# Antibody Fv mutants against a bacterial DUF507 domain-containing protein

Target, a DUF507 domain-containing protein (residues written without a prefix): MRLSRGKINQLSKLVVDALVGDPGVRLEKDSNVVRLEVVRIITEEVKRDSMVDELVREKISSQKRDFPEGGREWEILYRQYYQEETEKHRPPRE

Starting Fv (heavy chain H:, light chain L:, each numbered sequentially): VH: QVQLVQSGAEVKKPGASVKVSCKASGYTSIYDSIHWVRQAPGQGLEWMGRIYLYVGYTKYAPRLQDRVTMTRDTSTSTVYMELSSLRSEDTAVYYCARLDYGYPSESDYWGQGTTVTVSS VL: DVVMTQSPLSLPVTLGQPASISCKSSQSLYRYGFGDKLNWFQQRPGQSPRRLIYEVDDRDSGVPDRFSGSGSGTDFTLKISRVEAEDVGVYYCMQYKNLPFTFGQGTRLEIK

Predicted starting complex, target first:
Amino acid sequence: MRLSRGKINQLSKLVVDALVGDPGVRLEKDSNVVRLEVVRIITEEVKRDSMVDELVREKISSQKRDFPEGGREWEILYRQYYQEETEKHRPPRE
Amino acid sequence: QVQLVQSGAEVKKPGASVKVSCKASGYTSIYDSIHWVRQAPGQGLEWMGRIYLYVGYTKYAPRLQDRVTMTRDTSTSTVYMELSSLRSEDTAVYYCARLDYGYPSESDYWGQGTTVTVSS
Amino acid sequence: DVVMTQSPLSLPVTLGQPASISCKSSQSLYRYGFGDKLNWFQQRPGQSPRRLIYEVDDRDSGVPDRFSGSGSGTDFTLKISRVEAEDVGVYYCMQYKNLPFTFGQGTRLEIK
């Protein structure tokens, strides 16, 4: 499933609506400021995922043996390399 | 808000090298990449390569990979494209661009272009 | 390299009439789990290119709704429902599934 601009905006609205509707939650900032921060966070995750996906695909394609995309062996390598690549680019906490 | 500002036009002789700069201003994700695309006079667009601004990973079009080098200076948010062993067919406008292939809610951004003319 | 073939290369259109540009790729642009990796760009005379459509059919911010994209796999189309004078320029499709990224030859749209 691809995340379009419209879907990211929709998700951000749903997140904020759920927070506002929860009696146990009180926003300390304007709801649209919070929504834009949700958009920013989702955007950064999508960009990181796209970078990692590209690096992993390049690593698989550099193998001597050809692995058809979406095949069993390709998916095993993809998951392995994705995990390894994500650990290299994990953002620091705080 | 985001802008890509390129260095000025260059005139070079065959065999020389050219280095074009591209300074990013405004918000830039640490996962963004800067692409270089050139356009010869009256011709279409040719992708040359890409550099990730902060992590520095590069990939070049195979046709150019032995002559092109892309670097960056993270302290100034600037990327550079250097093309060596210039030929007359390298005469073109060279664009840097932030081409988003993961998050489409932001518009792409293109530099204004840098004209490089290779003549004897 | 993935070859992108546009047709027509020259497209004279009467103001207010529809226009359609075809883009065909030599390989499927479908990325498993992510969809087809094709964008459309417009280059007005004397300007840098700008993206109109990303991921086949999503309009970029500020792009009029008279522009629409469609297609899948290897066959893609850009449509302009009513051509306006400001639409004059060259239109490029670009694939970004496989490196190197490659563009179509361009379609020059002119008002006749």
């Amino acid at each position: 499933m691809r995340l379009s601009r419209g879907k990211i905006n929709q998700l951000s609205k749903l997140v904020v609506d759920a927070l506002v509707g929860d009696p146990g939650v009180r926003l300390e900032k304007d709801s649209n400021v919070v929504r834009l921060e949700v958009v920013r966070i989702i955007t950064e995750e999508v960009k990181r995922d796209s970078m990692v996906d590209e690096l992993v695909r390049e690593k698989i394609s550099s193998q001597k043996r050809d692995f058809p995309e979406g095949g069993r062996e390709w998916e095993i390598l993809y998951r392995q390399y994705y995990q390894e690549e994500t650990e290299k680019h994990r953002p620091p906490r705080e | 808000q985001v802008q890509l500002v390129q260095s000025g036009a260059e005139v070079k002789k065959p065999g020389a090298s050219v280095k074009v700069s591209c300074k990013a201003s405004g918000y830039t994700s640490i996962y963004d990449s800067i692409h270089w695309v050139r356009q010869a006079p009256g011709q279409g667009l040719e992708w040359m390569g890409r550099i990730y601004l902060y992590v520095g990973y590069t990939k070049y079009a195979p046709r150019l990979q032995d002559r092109v080098t892309m670097t960056r200076d993270t302290s100034t948010s600037t990327v550079y494209m250097e093309l060596s062993s210039l030929r007359s067919e390298d005469t073109a406008v060279y664009y840097c661009a932030r081409l988003d292939y993961g998050y489409p809610s932001e518009s792409d951004y293109w530099g204004q272009g840098t004209t490089v003319t290779v003549s004897s | 390299d993935v070859v992108m073939t546009q047709s027509p290369l020259s497209l004279p259109v009467t103001l207010g009439q529809p226009a359609s540009i075809s883009c065909k790729s030599s390989q499927s642009l479908y990325r498993y789990g992510f969809g087809d990796k094709l964008n459309w760009f417009q280059q007005r005379p004397g300007q840098s290119p700008r993206r109109l459509i990303y991921e086949v059919d999503d309009r970029d911010s500020g792009v009029p709704d008279r522009f629409s994209g469609s297609g899948s796999g290897t066959d893609f189309t850009l449509k302009i429902s009513r051509v306006e004078a400001e639409d004059v320029g060259v239109y490029y499709c670009m694939q970004y599934k496989n490196l190197p990224f490659t563009f179509g030859q361009g379609t020059r749209l002119e008002i006749k």

All structures and binding changes were computational predictions, and none was confirmed by measurement.

## Mutant 1

The binder with H:Y27F + H:S29I + H:I30L was predicted to be a comparable hit to the starting design, which remained the incumbent. H:Y27 and H:S29 lost their hydroxyls and their hydrogen bonds to target E44. Instead, H:I29 lay against T43, E44 and K47, and H:L30 pressed more closely on E44. This packing, with a new salt bridge from H:E106 to R5, may have offset the loss.

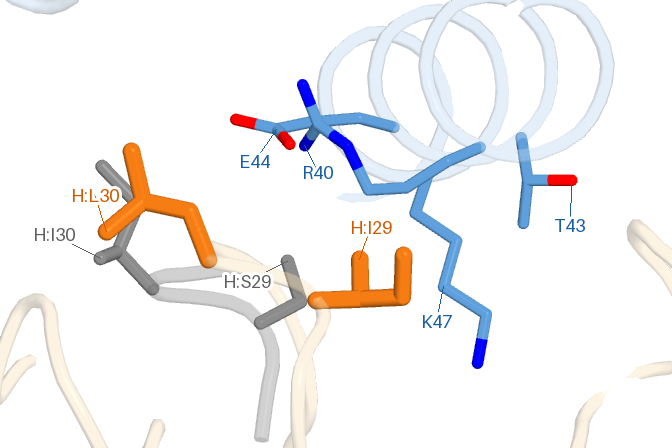
H:S29I and H:I30L near T43, E44 and K47, with old side chains gray, new ones orange and target residues blue. Throughout, dashed lines are the polar contacts of just the one model drawn; the description keeps to bonds found in a majority of the models.

## Mutant 2

With H:Y31D + L:R59Q, predicted binding fell sharply. H:Y31 had rested against K47, R48 and M51, whereas L:R59 had no lasting contact. The mutant could not be placed reliably on the target, but the likelier cause was the missing ring, since aspartate is too short to cover those long side chains.

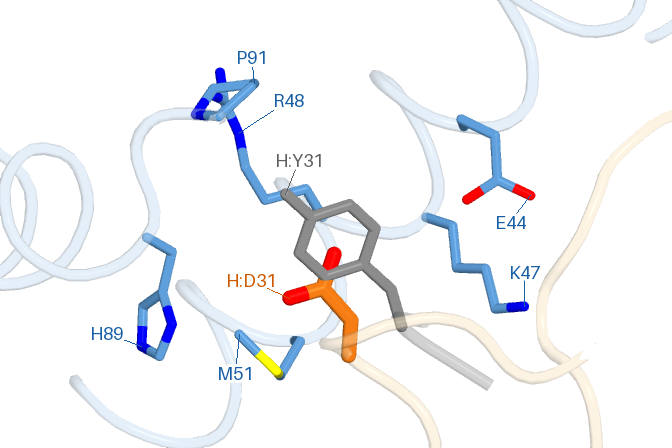
H:Y31D beside target K47, R48 and M51.

## Mutant 3

H:Y31D + L:R31H was predicted to render the binder far less potent than the incumbent. L:R31 had packed against R57 despite their shared positive charge. Histidine might have eased that repulsion, but no dependable complex emerged. Two large losses sharing H:Y31D pointed toward the tyrosine, although neither isolated it.

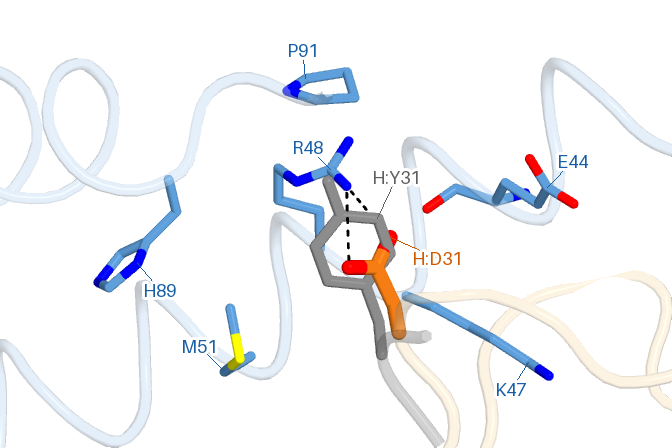
H:Y31D among target E44, K47, R48 and M51.

## Mutant 4

H:Y52N + H:S105W + L:R31Q made for a worse binder in the predictions. H:Y52 had touched M51 and hydrogen-bonded to E54, H:S105 had grazed R5 and T43, and L:R31 had leaned on R57. With three sites altered and the binding mode uncertain, no single mutation could be blamed.

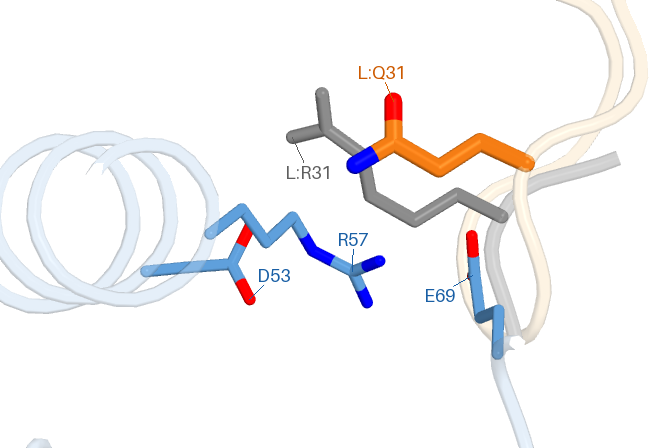
L:R31Q near target D53, R57 and E69.

## Mutant 5

The binder with H:Y103I + L:F34E was a stronger predicted hit and became the incumbent. In CDR-H3, H:I103 kept the tyrosine's contacts with I8, T43 and V46 and traded K47 for S4. L:F34 had only brushed R2 and D53, whereas L:E34 formed a salt bridge with R57, though close to the like-charged D53. A better aliphatic fit, the new charge pair or both may have outweighed the loss of the bonds from H:R50 and H:Y52 to E54.

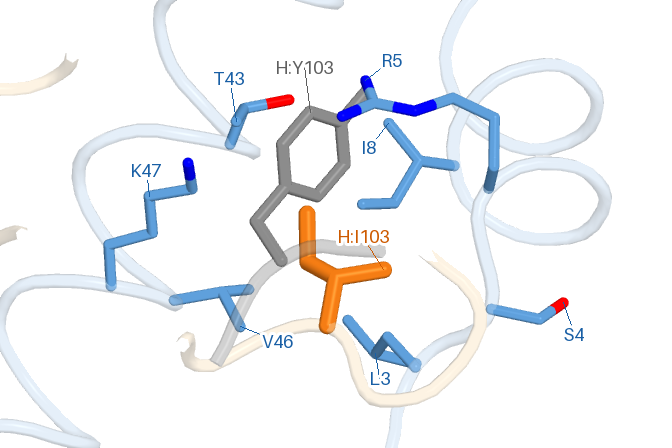
H:Y103I with target S4, I8, T43, V46 and K47.

## Mutant 6

When H:V55Q + H:I103M + H:E106W was made, predicted binding stayed about level, and the incumbent was kept. H:Q55 retained M51 but lost H89, and H:M103 lay on K47 instead of S4, I8, T43 and V46. H:W106 exchanged salt bridges with R5 and K47 for packing against R5. The contacts did not explain why these losses cost so little.

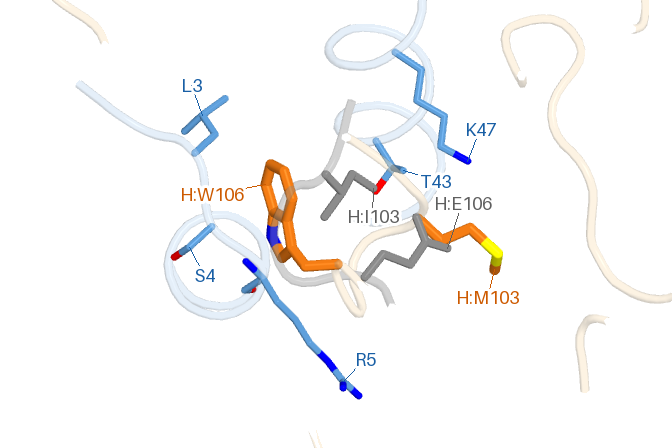
H:I103M and H:E106W near target R5, T43 and K47, with the old binder overlaid on the new pose.

## Mutant 7

H:Y31L + H:D32R + L:R31Q was expected to leave the binder much less potent than the incumbent. It removed the ring lying across E44, K47, R48 and M51, along with the salt bridges from H:D32 to K47 and L:R31 to E54. H:R32 may also have repelled K47, though the modelled complex was too uncertain to show this.

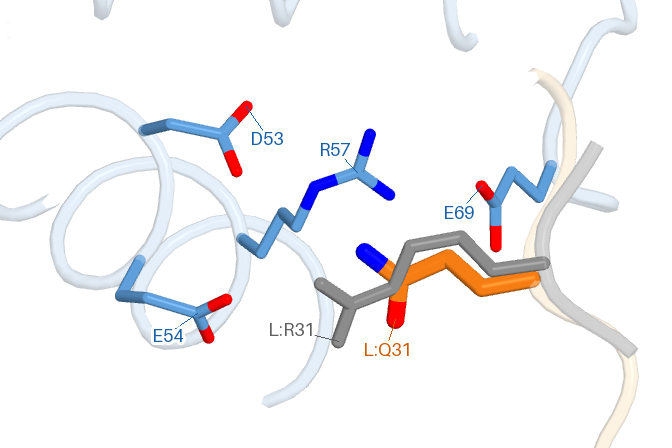
L:R31Q near target D53, E54 and R57, with the mutant overlaid on the earlier design's pose.

## Mutant 8

Against the target, L:R31K + L:Y32W made for a worse predicted binder. L:K31 paired with D53 instead of E54 and stayed close to the positive R57. L:W32 found no stable partner where tyrosine had skimmed E69. The salt bridge from L:E34 to R57 also disappeared, so the rearranged charges may have cost more than the heavy chain recovered by bonding to E54 again.

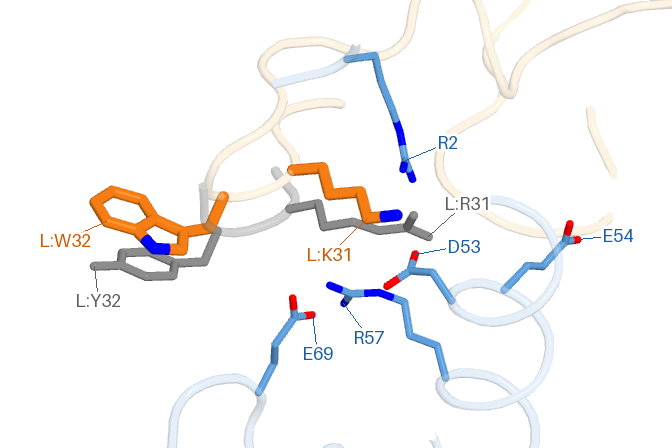
L:R31K and L:Y32W with target D53, E54, R57 and E69.

## Mutant 9

The binder carrying H:D32Y + H:V55I + H:D100G was computed to be a weaker hit than the incumbent. H:Y32 replaced the salt bridge to K47 with a hydrogen bond and packing. H:I55 touched M51 and H89 as valine had, and neither H:D100 nor H:G100 engaged the target steadily. The lost charge pair was a plausible cause, as was H:I103 slipping off S4 and I8.

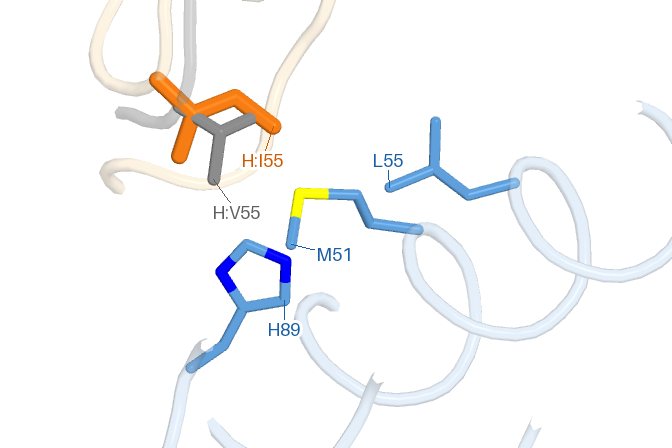
H:V55I beside target M51, L55 and H89.

## Mutant 10

With H:Y52T + H:R98Q, modelled binding went down. H:T52 no longer reached M51 and L55, and H:V55 also let go of M51. H:Q98 removed a positive charge near K47, and L:Y32 gained contacts with R57, W74 and E75. These apparent benefits may have been too small to make up for the lost hydrophobic packing.

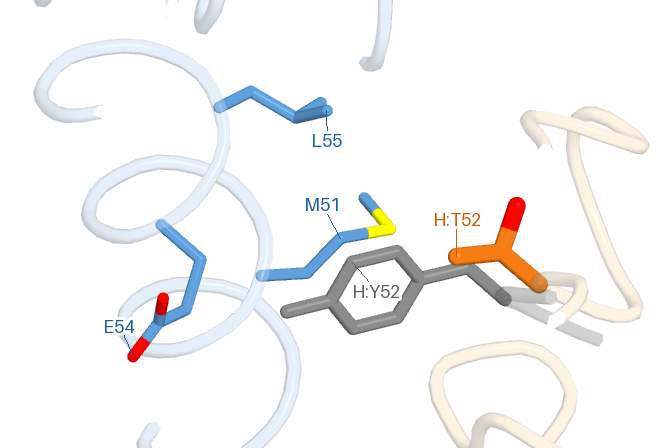
H:Y52T beside target M51, E54 and L55.

## Mutant 11

H:Y52L + H:S105D was predicted to render the binder more potent, and this mutant became the incumbent. H:L52 kept L55 but left M51, which H:Y54 took up. H:D105 preserved the serine's hydrogen bond to the R5 backbone and added packing against S4 and R5. An acid plausibly suited this basic stretch of the target, though its effect was not isolated. The gain came despite lost salt bridges from L:E34 to R57 and L:E55 to R2.

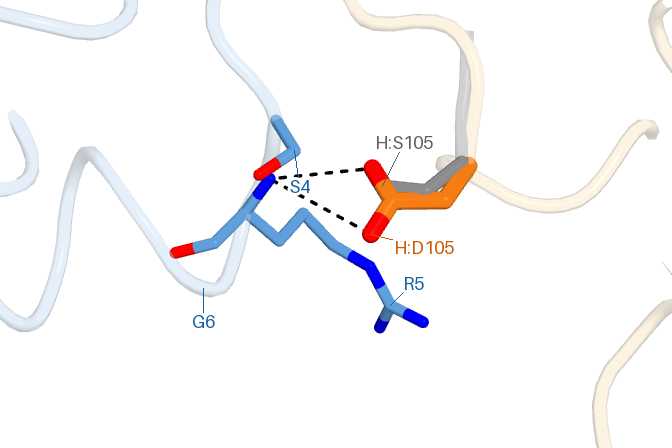
H:S105D next to target S4, R5 and G6.

## Mutant 12

H:Y57H + H:D105P made for a far worse binder in the models. The smaller H:H57 held L55 but lost H89. H:P105 hydrogen-bonded to R5 through its own backbone but lacked the aspartate's packing on S4 and R5, and H:I103 lost both residues too. A loosened grip on the target's N-terminal segment probably contributed.

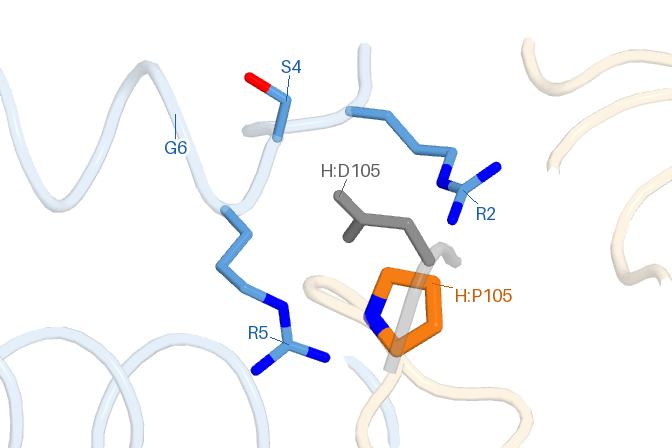
H:D105P next to target R2, S4 and R5.

## Mutant 13

The binder with H:L52Y + H:Y101G + H:S107P was predicted to be a stronger hit and replaced the incumbent. The restored H:Y52 covered M51 as well as L55. H:Y101 had lacked a steady partner, whereas the H:G101 backbone hydrogen-bonded to K47. H:P107, like the serine, made no lasting contact. Salt bridges appeared from H:D100 and L:E55 to R2 and from L:K97 to E69, suggesting that glycine and proline may have reshaped CDR-H3 and seated the Fv better.

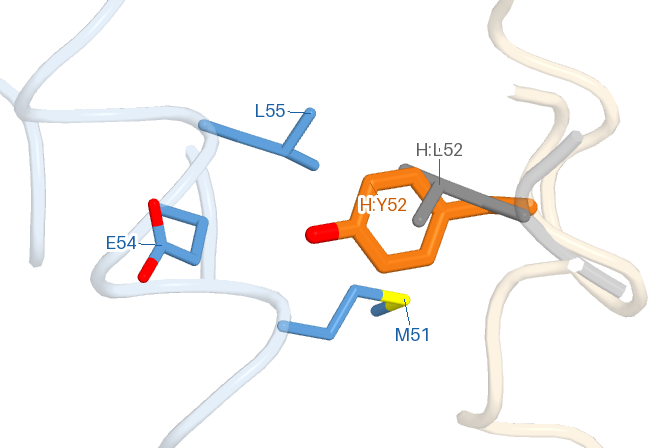
H:L52Y with target M51, E54 and L55.

## Mutant 14

When H:V55I + H:G101D was introduced, predicted binding dropped. H:I55 kept M51 and H89, while H:D101 swapped the backbone hydrogen bond to K47 for packing and a salt bridge. These contacts did not account for the decline, although the loop may have needed glycine's backbone freedom.

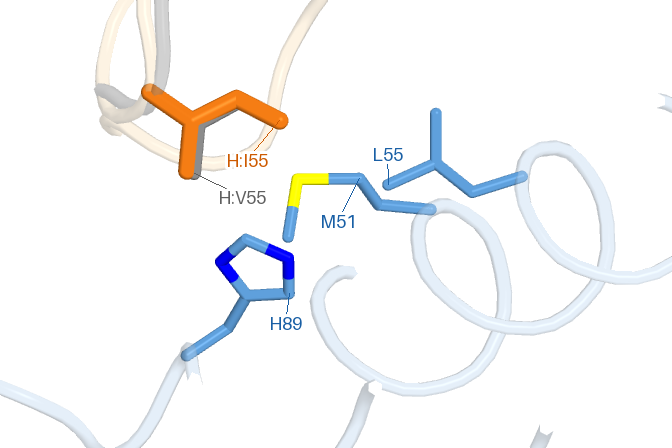
H:V55I with target M51, L55 and H89.

## Mutant 15

H:Y31Q + H:D105W was computed to make the binder far less potent than the incumbent. H:Q31 still touched K47 and R48 but missed M51. H:W105 spread over L3, S4, R5 and I8 but gave up the hydrogen bond to the R5 backbone. Its bulk may have displaced the loop, since H:D100 lost R2, H:G101 lost K47 and H:I103 lost S4.

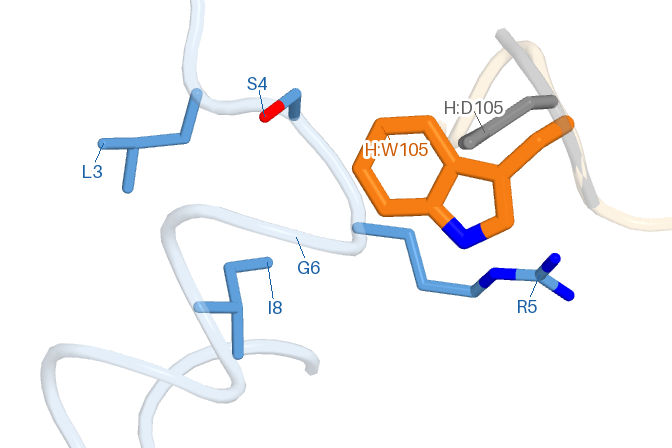
H:D105W among target L3, S4, R5 and I8.

## Mutant 16

Against the target, H:Y52F + H:Y54I + L:E34K gave a worse predicted binder. H:F52 kept M51 and L55 and added E54, while H:I54 touched M51 instead of P92. L:E34 had lain against R2, but L:K34 only grazed D53 and R57, and the salt bridge from L:K97 to E69 was lost. Lysine may have been poorly suited to a site between R2 and R57.

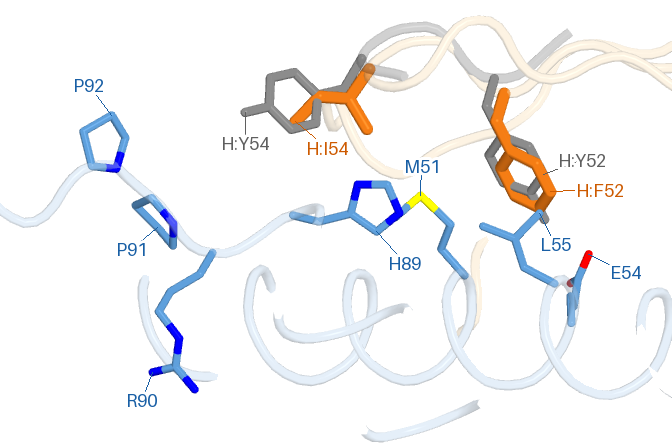
H:Y52F and H:Y54I near target M51, E54, L55 and P92.

## Mutant 17

With H:Y31R + H:G102F, predicted binding went down steeply. No trustworthy pose was obtained. Arginine would have put a positive charge where H:Y31 had packed against K47, R48 and M51. H:G102 had sat just within reach of R2, V46 and S50, perhaps leaving no room for a phenyl ring.

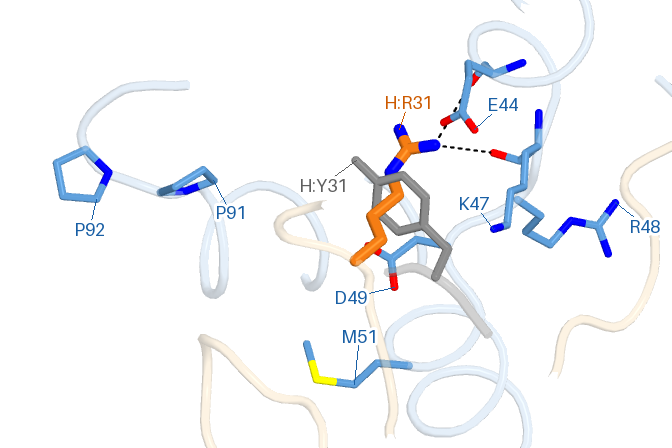
H:Y31R among target K47, R48 and M51.

## Final design

Mutant 13 was the best overall and was predicted to bind far better than the start. It carried H:Y101G + H:Y103I + H:S105D + H:S107P + L:F34E.

Final sequence: VH: QVQLVQSGAEVKKPGASVKVSCKASGYTSIYDSIHWVRQAPGQGLEWMGRIYLYVGYTKYAPRLQDRVTMTRDTSTSTVYMELSSLRSEDTAVYYCARLDGGIPDEPDYWGQGTTVTVSS VL: DVVMTQSPLSLPVTLGQPASISCKSSQSLYRYGEGDKLNWFQQRPGQSPRRLIYEVDDRDSGVPDRFSGSGSGTDFTLKISRVEAEDVGVYYCMQYKNLPFTFGQGTRLEIK

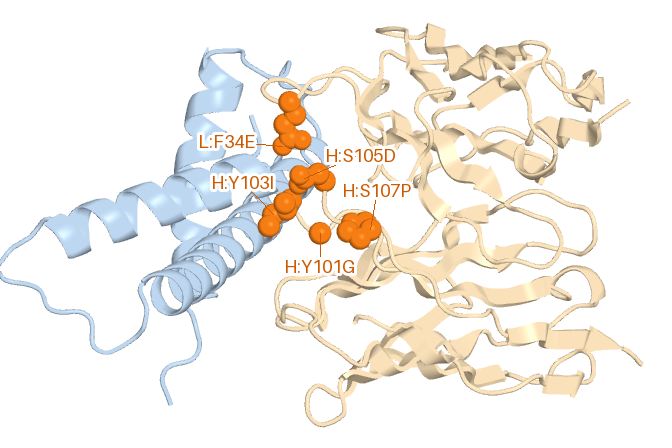
The final complex, with the target pale blue, the binder pale orange and side chains that differ from the start as orange spheres.

## What the predictions favored

The predictions favored large side chains over the target helix running through K47, M51 and L55. H:Y31 was the clearest case, as every mutant replacing it fared far worse, although each carried other mutations. Tyrosine or leucine at H:52 appeared in improved designs, with H:V55 and H:Y57 packing alongside.

In CDR-H3, they favored an aliphatic H:I103 against I8 and T43, a small acidic H:D105 at the R5 backbone, and H:G101 together with H:P107. Charge pairs surrounded this core: H:D32 and H:E106 with K47, H:D100 and L:E55 with R2, L:R31 with E54, H:R50 with E58, and L:K97 with E69. Of these, H:E106 was replaced in one combination without evident cost.

Judging from combined mutations, the substitutions to avoid were short polar residues at H:52, tryptophan or proline at H:105, isoleucine at H:55, lysine at L:34, added positive charge near K47, and replacement of H:Y31, H:D32 or L:R31. An extra salt bridge or a broader contact patch did not guarantee better predicted binding.